Researcher: The target is the NifU C-terminal domain-containing protein of the Spiroplasma NIF system for FeS cluster assembly, possibly just one domain of it: MNSIELLESLKELLSDLVPKDCKYFLDFKFEDNESIQFVLVTFDASVSLFVNNSNTGILNHILPILNSRISKFKKEIVIDIEVFENYGK

The starting binder is a nanobody, numbered sequentially along its chain: EVQLVESGGGLVQAGESLRLSCAASGSTSDIIIMGWYRQPPGKQREGVAAINIDDQTLYAESVKGRFAISKANAKNTVYLQMNSLRPEDTAVYYCKVLGSRASYWGQGTQVTVSS

This is the structural model for those sequences.
């Protein structure tokens, strides 16, 4: 599975897990010898839905599962969160 | 390295429109997301609008329905059409580009909306 196919699979997975009223992007950044890197852009108020200290965020759950399949990808899958701040909430 | 040149700022009256442009040059093949932030006087910089490679868009709630982001891929240029401007839209507007390995900021362009 190449990085483009992985991106589309991640988009489908997130579309099933993320509430419809939560706005975000998911995009491919780059691939090197050790990792496949993506960026997720969302609002500050929504960040905890994806990652939080209680390990209940969507990415807290899915990334360990994806990375347990390291032989399939042979690389670490990384999703960086970019916060698009939303003042006036 | 990516260089960003912003233009289109200025002084307008409330209810008028402006169009900001941000032209990217240099190593532009790695651009993933282009967007606009603003810093109102005495306040923190805040996100305004962003557009990605698939033309998906995000807008701050305060500008939704009034501002429109777009891009011209052949020119590596992002635009912000600002309609129905209000005094609270007064800020320095910054172009931001997220590349695959680094982010880049423009120098900023002043937008002043008088009542």
């Amino acid at each position: 599975m190449n990085s483009i196919e992985l991106l589309e699979s991640l988009k489908e997975l997130l579309s099933d897990l993320v509430p419809k009223d939560c706005k975000y992007f998911l995009d491919f950044k780059f691939e090197d010898n050790e990792s496949i890197q993506f960026v997720l852009v969302t609002f500050d108020a929504s960040v905890s839905l994806f990652v939080n200290n209680s390990n209940t965020g969507i990415l807290n759950h899915i990334l360990p599962i994806l990375n347990s399949r390291i032989s399939k990808f042979k690389k670490e899958i990384v999703i960086d969160i970019e916060v698009f701040e939303n003042y006036g909430k | 390295e990516v260089q960003l040149v912003e233009s289109g700022g200025g002084l307008v009256q409330a209810g008028e429109s402006l169009r900001l442009s941000c032209a990217a040059s240099g190593s532009t093949s790695d651009i993933i997301i282009m967007g606009w932030y603003r810093q109102p006087p005495g306040k923190q910089r805040e996100g305004v609008a962003a557009i990605n490679i698939d033309d998906q868009t995000l807008y701050a709630e305060s500008v939704k329905g009034r501002f429109a982001i777009s891009k011209a891929n052949a020119k590596n240029t992002v635009y912000l059409q600002m309609n129905s401007l209000r005094p609270e839209d007064t800020a320095v507007y910054y172009c931001k580009v997220l590349g695959s390995r680094a982010s880049y900021w423009g120098q900023g362009t002043q937008v002043t909306v008088s009542s």

Where does it sit?

Modeller: Across the target's strands and neighbouring loops. CDR2 covers a hydrophobic patch formed by target Phe25, Val41, Phe43 and Phe84, CDR1 lies against target Asp27 and Lys29, and CDR3 reaches target Phe30 and Val39. All structures and binding outcomes here are computed, and none has been checked by experiment.

Researcher: Do Tyr59 to Leu and Ser100 to Glu weaken or strengthen the binder's predicted grip?

Modeller: They weaken it greatly in the prediction. Tyr59 in CDR2 grazes target Phe43 and Phe84, and Ser100 in CDR3 rests on target Phe30. The variant has no reliable modelled pose, so its contacts cannot tell us which mutation matters.

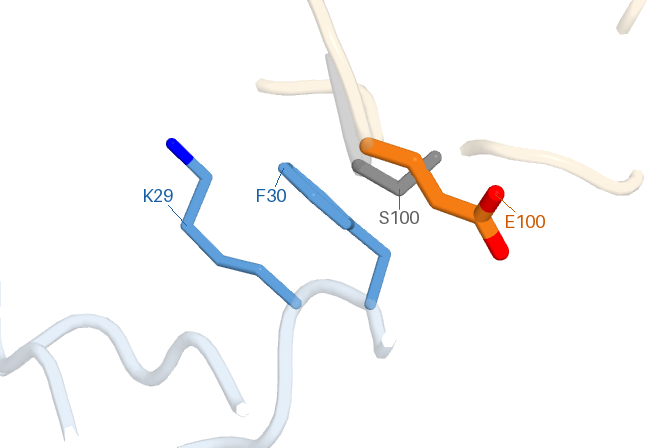
Ser100 to Glu beside target Lys29 and Phe30, with the old side chain gray, the new one orange and target residues blue. Each close-up shows one of several predicted models, with close polar atoms joined by dashes; only those that persist from model to model count as bonds in the text.

Researcher: Is Tyr59 to Ser with Ser100 to Asp an improvement or a regression in predicted binding?

Modeller: A regression. Ser59 still brushes target Phe43 but misses Phe84, while Asp100 stays on target Phe30 and binder Leu58 picks up target Tyr24. Losing an aromatic ring or putting a charge against one could be costly, but the two effects are not separated.

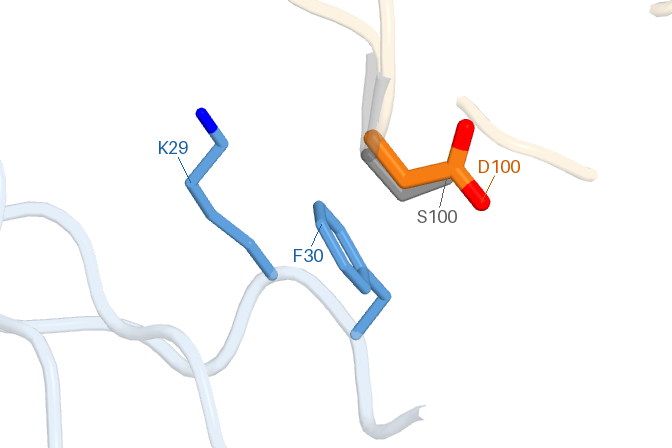
Ser100 to Asp, with target Lys29 and Phe30.

Researcher: Does Ile32 to Glu strengthen the modelled hold on the target?

Modeller: No, predicted binding gets far weaker. Ile32 in CDR1 lies against target Asp27 and Lys29, whereas the Glu variant finds no dependable pose. Glutamate could in principle pair with the lysine, but lost hydrophobic packing and repulsion from the aspartate plausibly outweigh that.

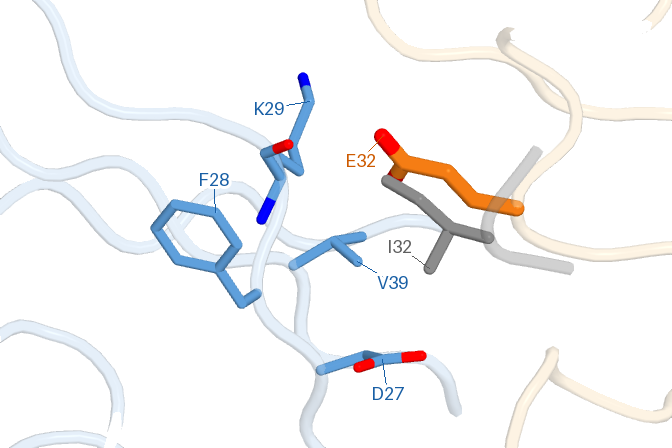
Ile32 to Glu, with target Asp27, Phe28, Lys29 and Val39.

Researcher: Does Gln56 to Glu damage the predicted interface?

Modeller: No, it likely benefits binding, and this variant becomes the running best. Both side chains lie on target Phe25 from CDR2, and Glu56 also brings a negative charge near target Asp27. That would ordinarily be unfavorable, so the contacts do not explain the gain.

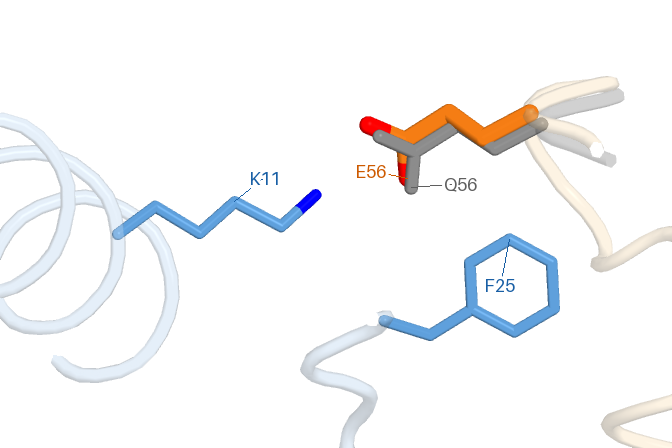
Gln56 to Glu, with target Lys11 and Phe25.

Researcher: What does Gly99 to Met do to the predicted grip?

Modeller: It leaves the modelled grip essentially unchanged, and the mutation is not kept. Gly99 in CDR3 only skims target Lys29, and Met99 finds no lasting partner. Binder Ser100 gains a hydrogen bond to that lysine's backbone, without evident benefit.

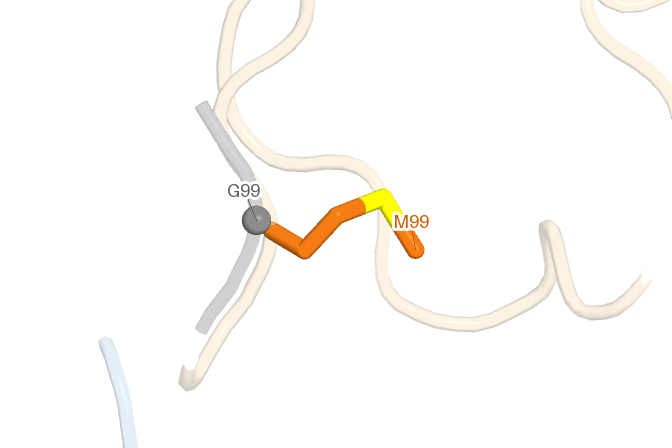
Gly99 to Met, with no target residue near enough to draw.

Researcher: How does Leu58 to Ile with Ser100 to Gly compare with the running best?

Modeller: It is a regression in predicted binding. Leu58 in CDR2 spans target Lys23, Tyr24, Phe25, Val41, Phe43 and Phe84. Isoleucine, which branches closer to the backbone, loses Lys23 and Tyr24, and Gly100 only grazes target Lys29 and Phe30. Thinner packing at either position could be responsible.

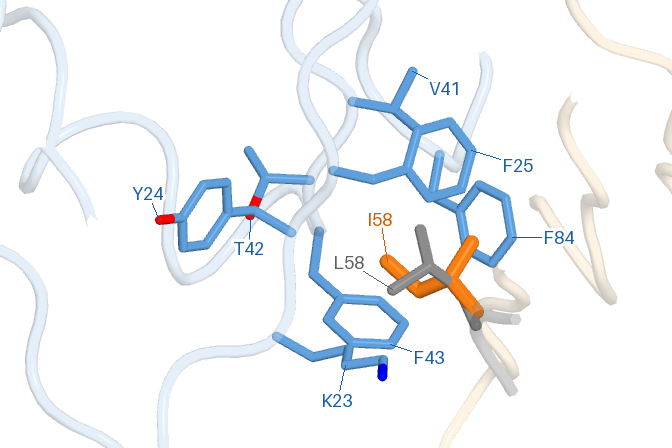
Leu58 to Ile, with target Lys23, Tyr24, Phe25, Val41, Phe43 and Phe84.

Researcher: Do Ile51 to Val and Arg101 to Tyr tighten the predicted hold?

Modeller: Yes, they strengthen modelled binding, and both enter the running best. Val51 in CDR2 hardly meets target Phe25, just like Ile51. Tyr101 in CDR3 replaces arginine against target Phe30, and binder Ser100 gains a hydrogen bond to the backbone of target Lys29. Either side chain at 101 can lie against an aromatic ring, and neither mutation can be credited alone.

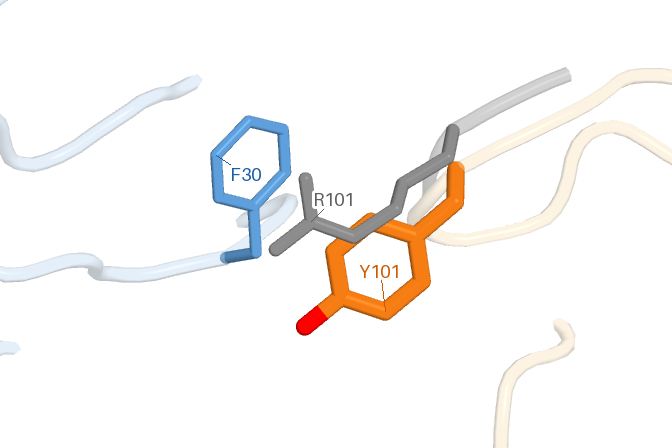
Arg101 to Tyr, with target Phe30.

Researcher: Do Thr57 to Val and Leu58 to Met harm the modelled interface?

Modeller: No, binding is expected to benefit, and the running best takes both. Thr57 in CDR2 only brushes target Lys23 and Phe25, whereas Val57 hydrogen-bonds to Lys23 through its own backbone. Met58 keeps the leucine's contacts and adds target Tyr24, which Leu58 reaches only in some models. A longer, flexible side chain may fill this broad patch better, though the gain belongs to the pair.

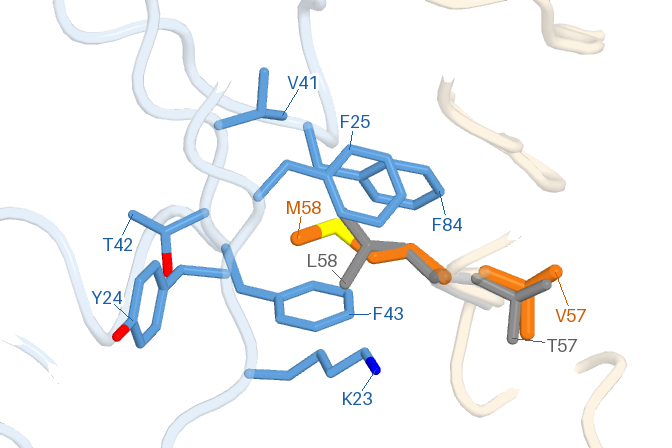
Leu58 to Met and Thr57 to Val, with target Lys23, Tyr24, Phe25, Val41, Phe43 and Phe84.

Researcher: Does returning Tyr101 to Arg loosen or tighten the predicted grip?

Modeller: Neither, it is essentially unchanged in the model, and Tyr101 stays. Arginine also rests on target Phe30, while binder Tyr37 in the framework picks up target Asn86. The earlier gain therefore may not have depended on the tyrosine.

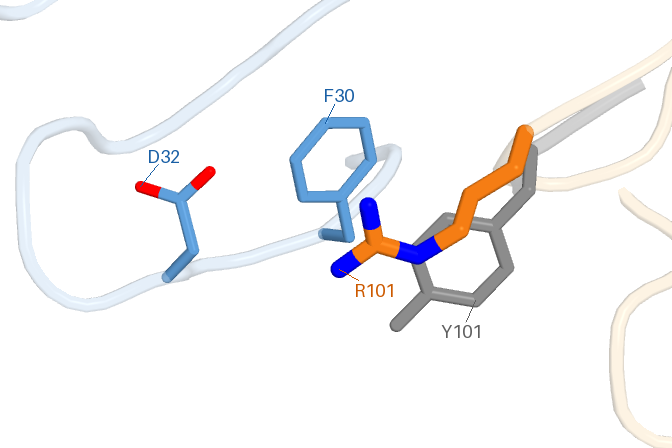
Tyr101 to Arg, with target Phe30 and Asp32.

Researcher: Is Glu56 to Asn with Met58 to Leu a step forward or back in predicted binding?

Modeller: A large step back. Asn56 remains on target Phe25, but Leu58 lacks the methionine's contacts with target Tyr24 and Val41. Binder Val57 loses its hydrogen bond to target Lys23. Binder Tyr37 trades a hydrogen bond to the backbone of target Phe84 for packing on that residue, and binder Lys96 regains its original salt bridge to target Glu82. The interface seems to shift, and either mutation could drive that.

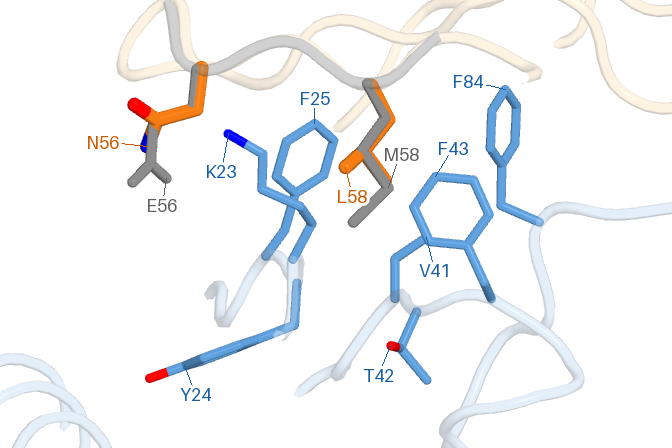
Met58 to Leu and Glu56 to Asn, with target Lys23, Tyr24, Phe25, Val41, Phe43 and Phe84.

Researcher: Do Lys96 to Phe and Tyr101 to Arg strengthen the modelled hold?

Modeller: No, predicted binding stays roughly where it was, so neither is kept. In the running best, Lys96 in CDR3 lies against target Tyr87 and hydrogen-bonds to its backbone. Phe96 keeps the packing but cannot make that side-chain bond, and Arg101 again sits on target Phe30.

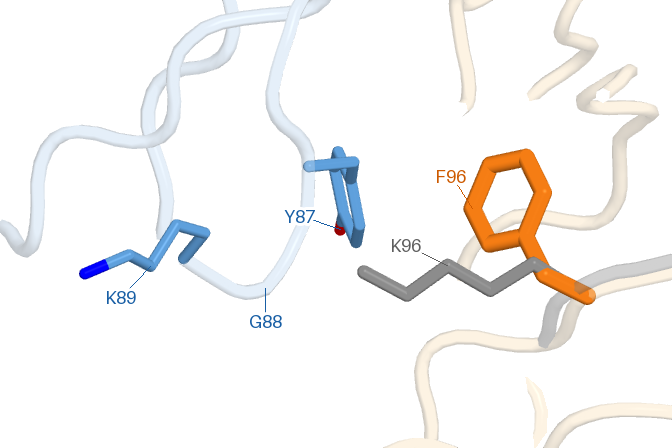
Lys96 to Phe, with target Tyr87, Gly88 and Lys89.

Researcher: Does Lys96 to Phe alone damage the predicted interface?

Modeller: No, binding likely holds, and the running best keeps Lys96. Phenylalanine again lies against target Tyr87 without the hydrogen bond. Either that bond contributes little or contact between the rings makes up for it.

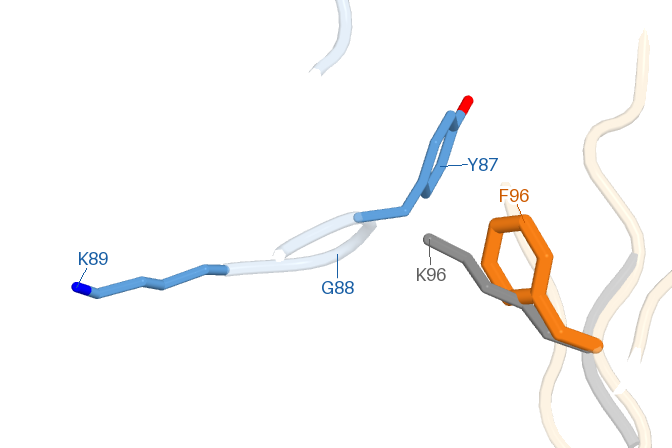
Lys96 to Phe as a single mutation, with target Tyr87, Gly88 and Lys89.

Researcher: Which way do Ile53 to Phe and Gly99 to Pro move the predicted grip?

Modeller: They weaken it sharply in the model. Position 53 in CDR2 only skims target Asp27 with either side chain, and Pro99 loses the glycine's light touch on target Lys29. Further along CDR3, Ser100 loses its hydrogen bond to Lys29 and Tyr101 leaves target Phe30. Since methionine is tolerated at 99, proline's rigid backbone may distort the loop, although Phe53 cannot be ruled out.

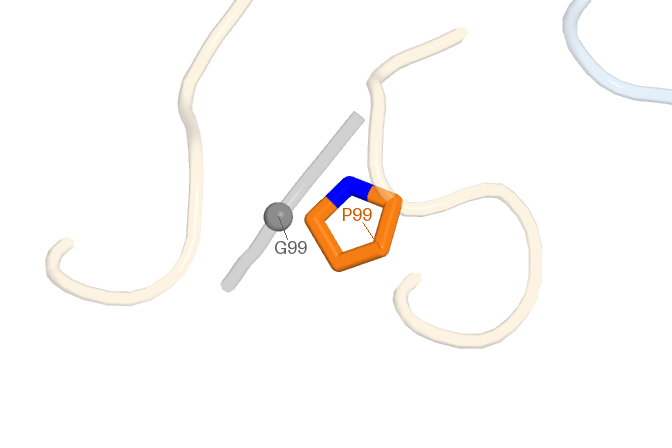
Gly99 to Pro, with no target residue within drawing range.

Researcher: Is Ala50 to Met with Asp54 to Glu better or worse than the running best?

Modeller: Neither, predicted binding is on par, and both are left out. In CDR2, Met50 adds target Val41 to the alanine's contacts with Phe25 and Phe84, and binder Ala60 also reaches Phe84. Glu54 preserves the salt bridge to target Lys11, but sits near target Glu8 instead of Asp27, exchanging one like charge for another. The extra packing brings no net benefit in this pairing.

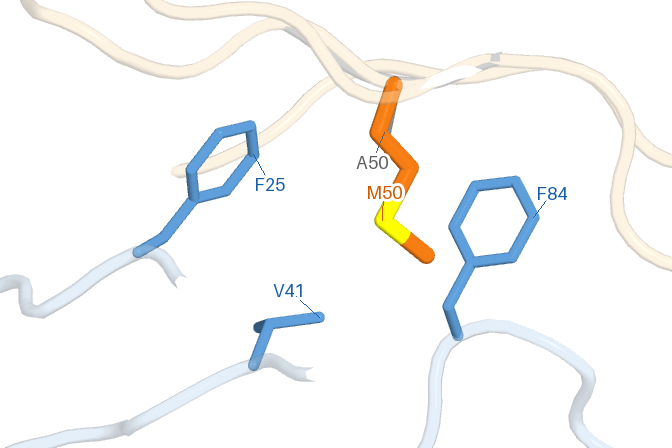
Ala50 to Met, with target Phe25, Val41 and Phe84.

Researcher: Do Asp54 to Trp and Ser100 to Tyr improve the predicted hold?

Modeller: No, modelled binding gets much weaker, and no trustworthy pose emerges. Tryptophan cannot replace the aspartate's salt bridge to target Lys11, and tyrosine adds bulk where serine hydrogen-bonds to the backbone of target Lys29. Either could be the cause.

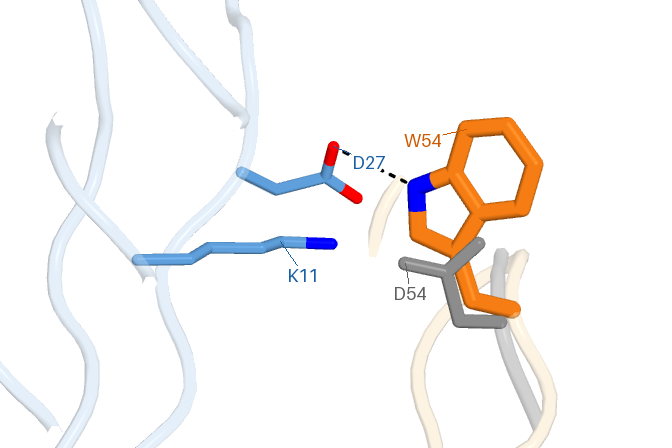
Asp54 to Trp, with target Lys11 and Asp27.

Researcher: Does returning Glu56 to Gln hurt the predicted interface?

Modeller: No, binding likely holds, and Glu56 stays. Both side chains rest on target Phe25. Glutamate's earlier advantage does not reappear in this background, so its charge seems dispensable here.

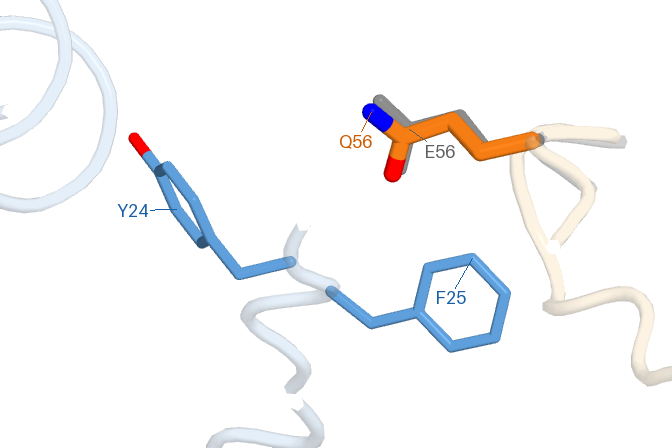
Glu56 to Gln, with target Tyr24 and Phe25.

Researcher: Which design comes out best overall?

Modeller: The one carrying Ile51 to Val, Gln56 to Glu, Thr57 to Val, Leu58 to Met and Arg101 to Tyr. Its interface is confidently modelled, and its predicted binding is far better than the starting nanobody's: EVQLVESGGGLVQAGESLRLSCAASGSTSDIIIMGWYRQPPGKQREGVAAVNIDDEVMYAESVKGRFAISKANAKNTVYLQMNSLRPEDTAVYYCKVLGSYASYWGQGTQVTVSS

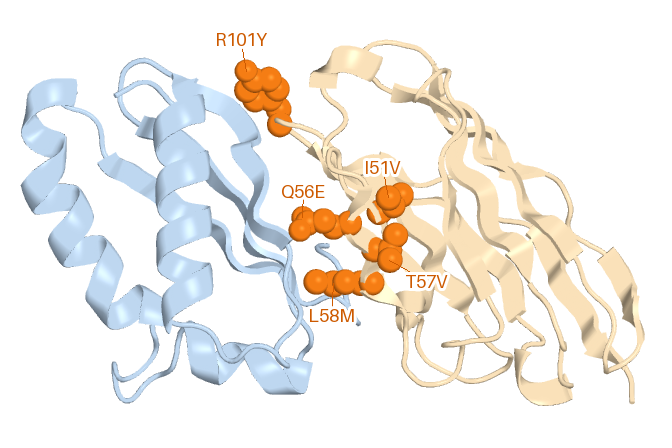
The whole final complex, with the target pale blue, the binder pale orange and side chains that differ from the start as orange spheres.

Researcher: What does this target want from a binder?

Modeller: The predictions favor broad hydrophobic coverage around target Phe25 and Phe84. Binder Met58 spans that patch, supported by Ile33 and Ala50, with the backbone of Val57 bonded to target Lys23. Alongside it, they favor hydrophobic Ile32 against target Asp27 and Lys29, Asn52 hydrogen-bonded to Asp27, and an acidic residue at 54 facing target Lys11.

In CDR3, the favored arrangement has a small, polar Ser100 at the backbone of target Lys29, and Leu98 on target Val39 and Tyr87, while framework Tyr37 bonds to the backbone of target Phe84. Some positions allow a choice: Glu or Gln at 56, Lys or Phe at 96, and Tyr or Arg at 101.

The clearest thing to avoid is glutamate at 32. The predictions also disfavor, though only in paired mutations, shortening Met58, putting Asn at 56, replacing Tyr59 or Ser100, putting large aromatics at 53 or 54, and stiffening CDR3 with proline at 99.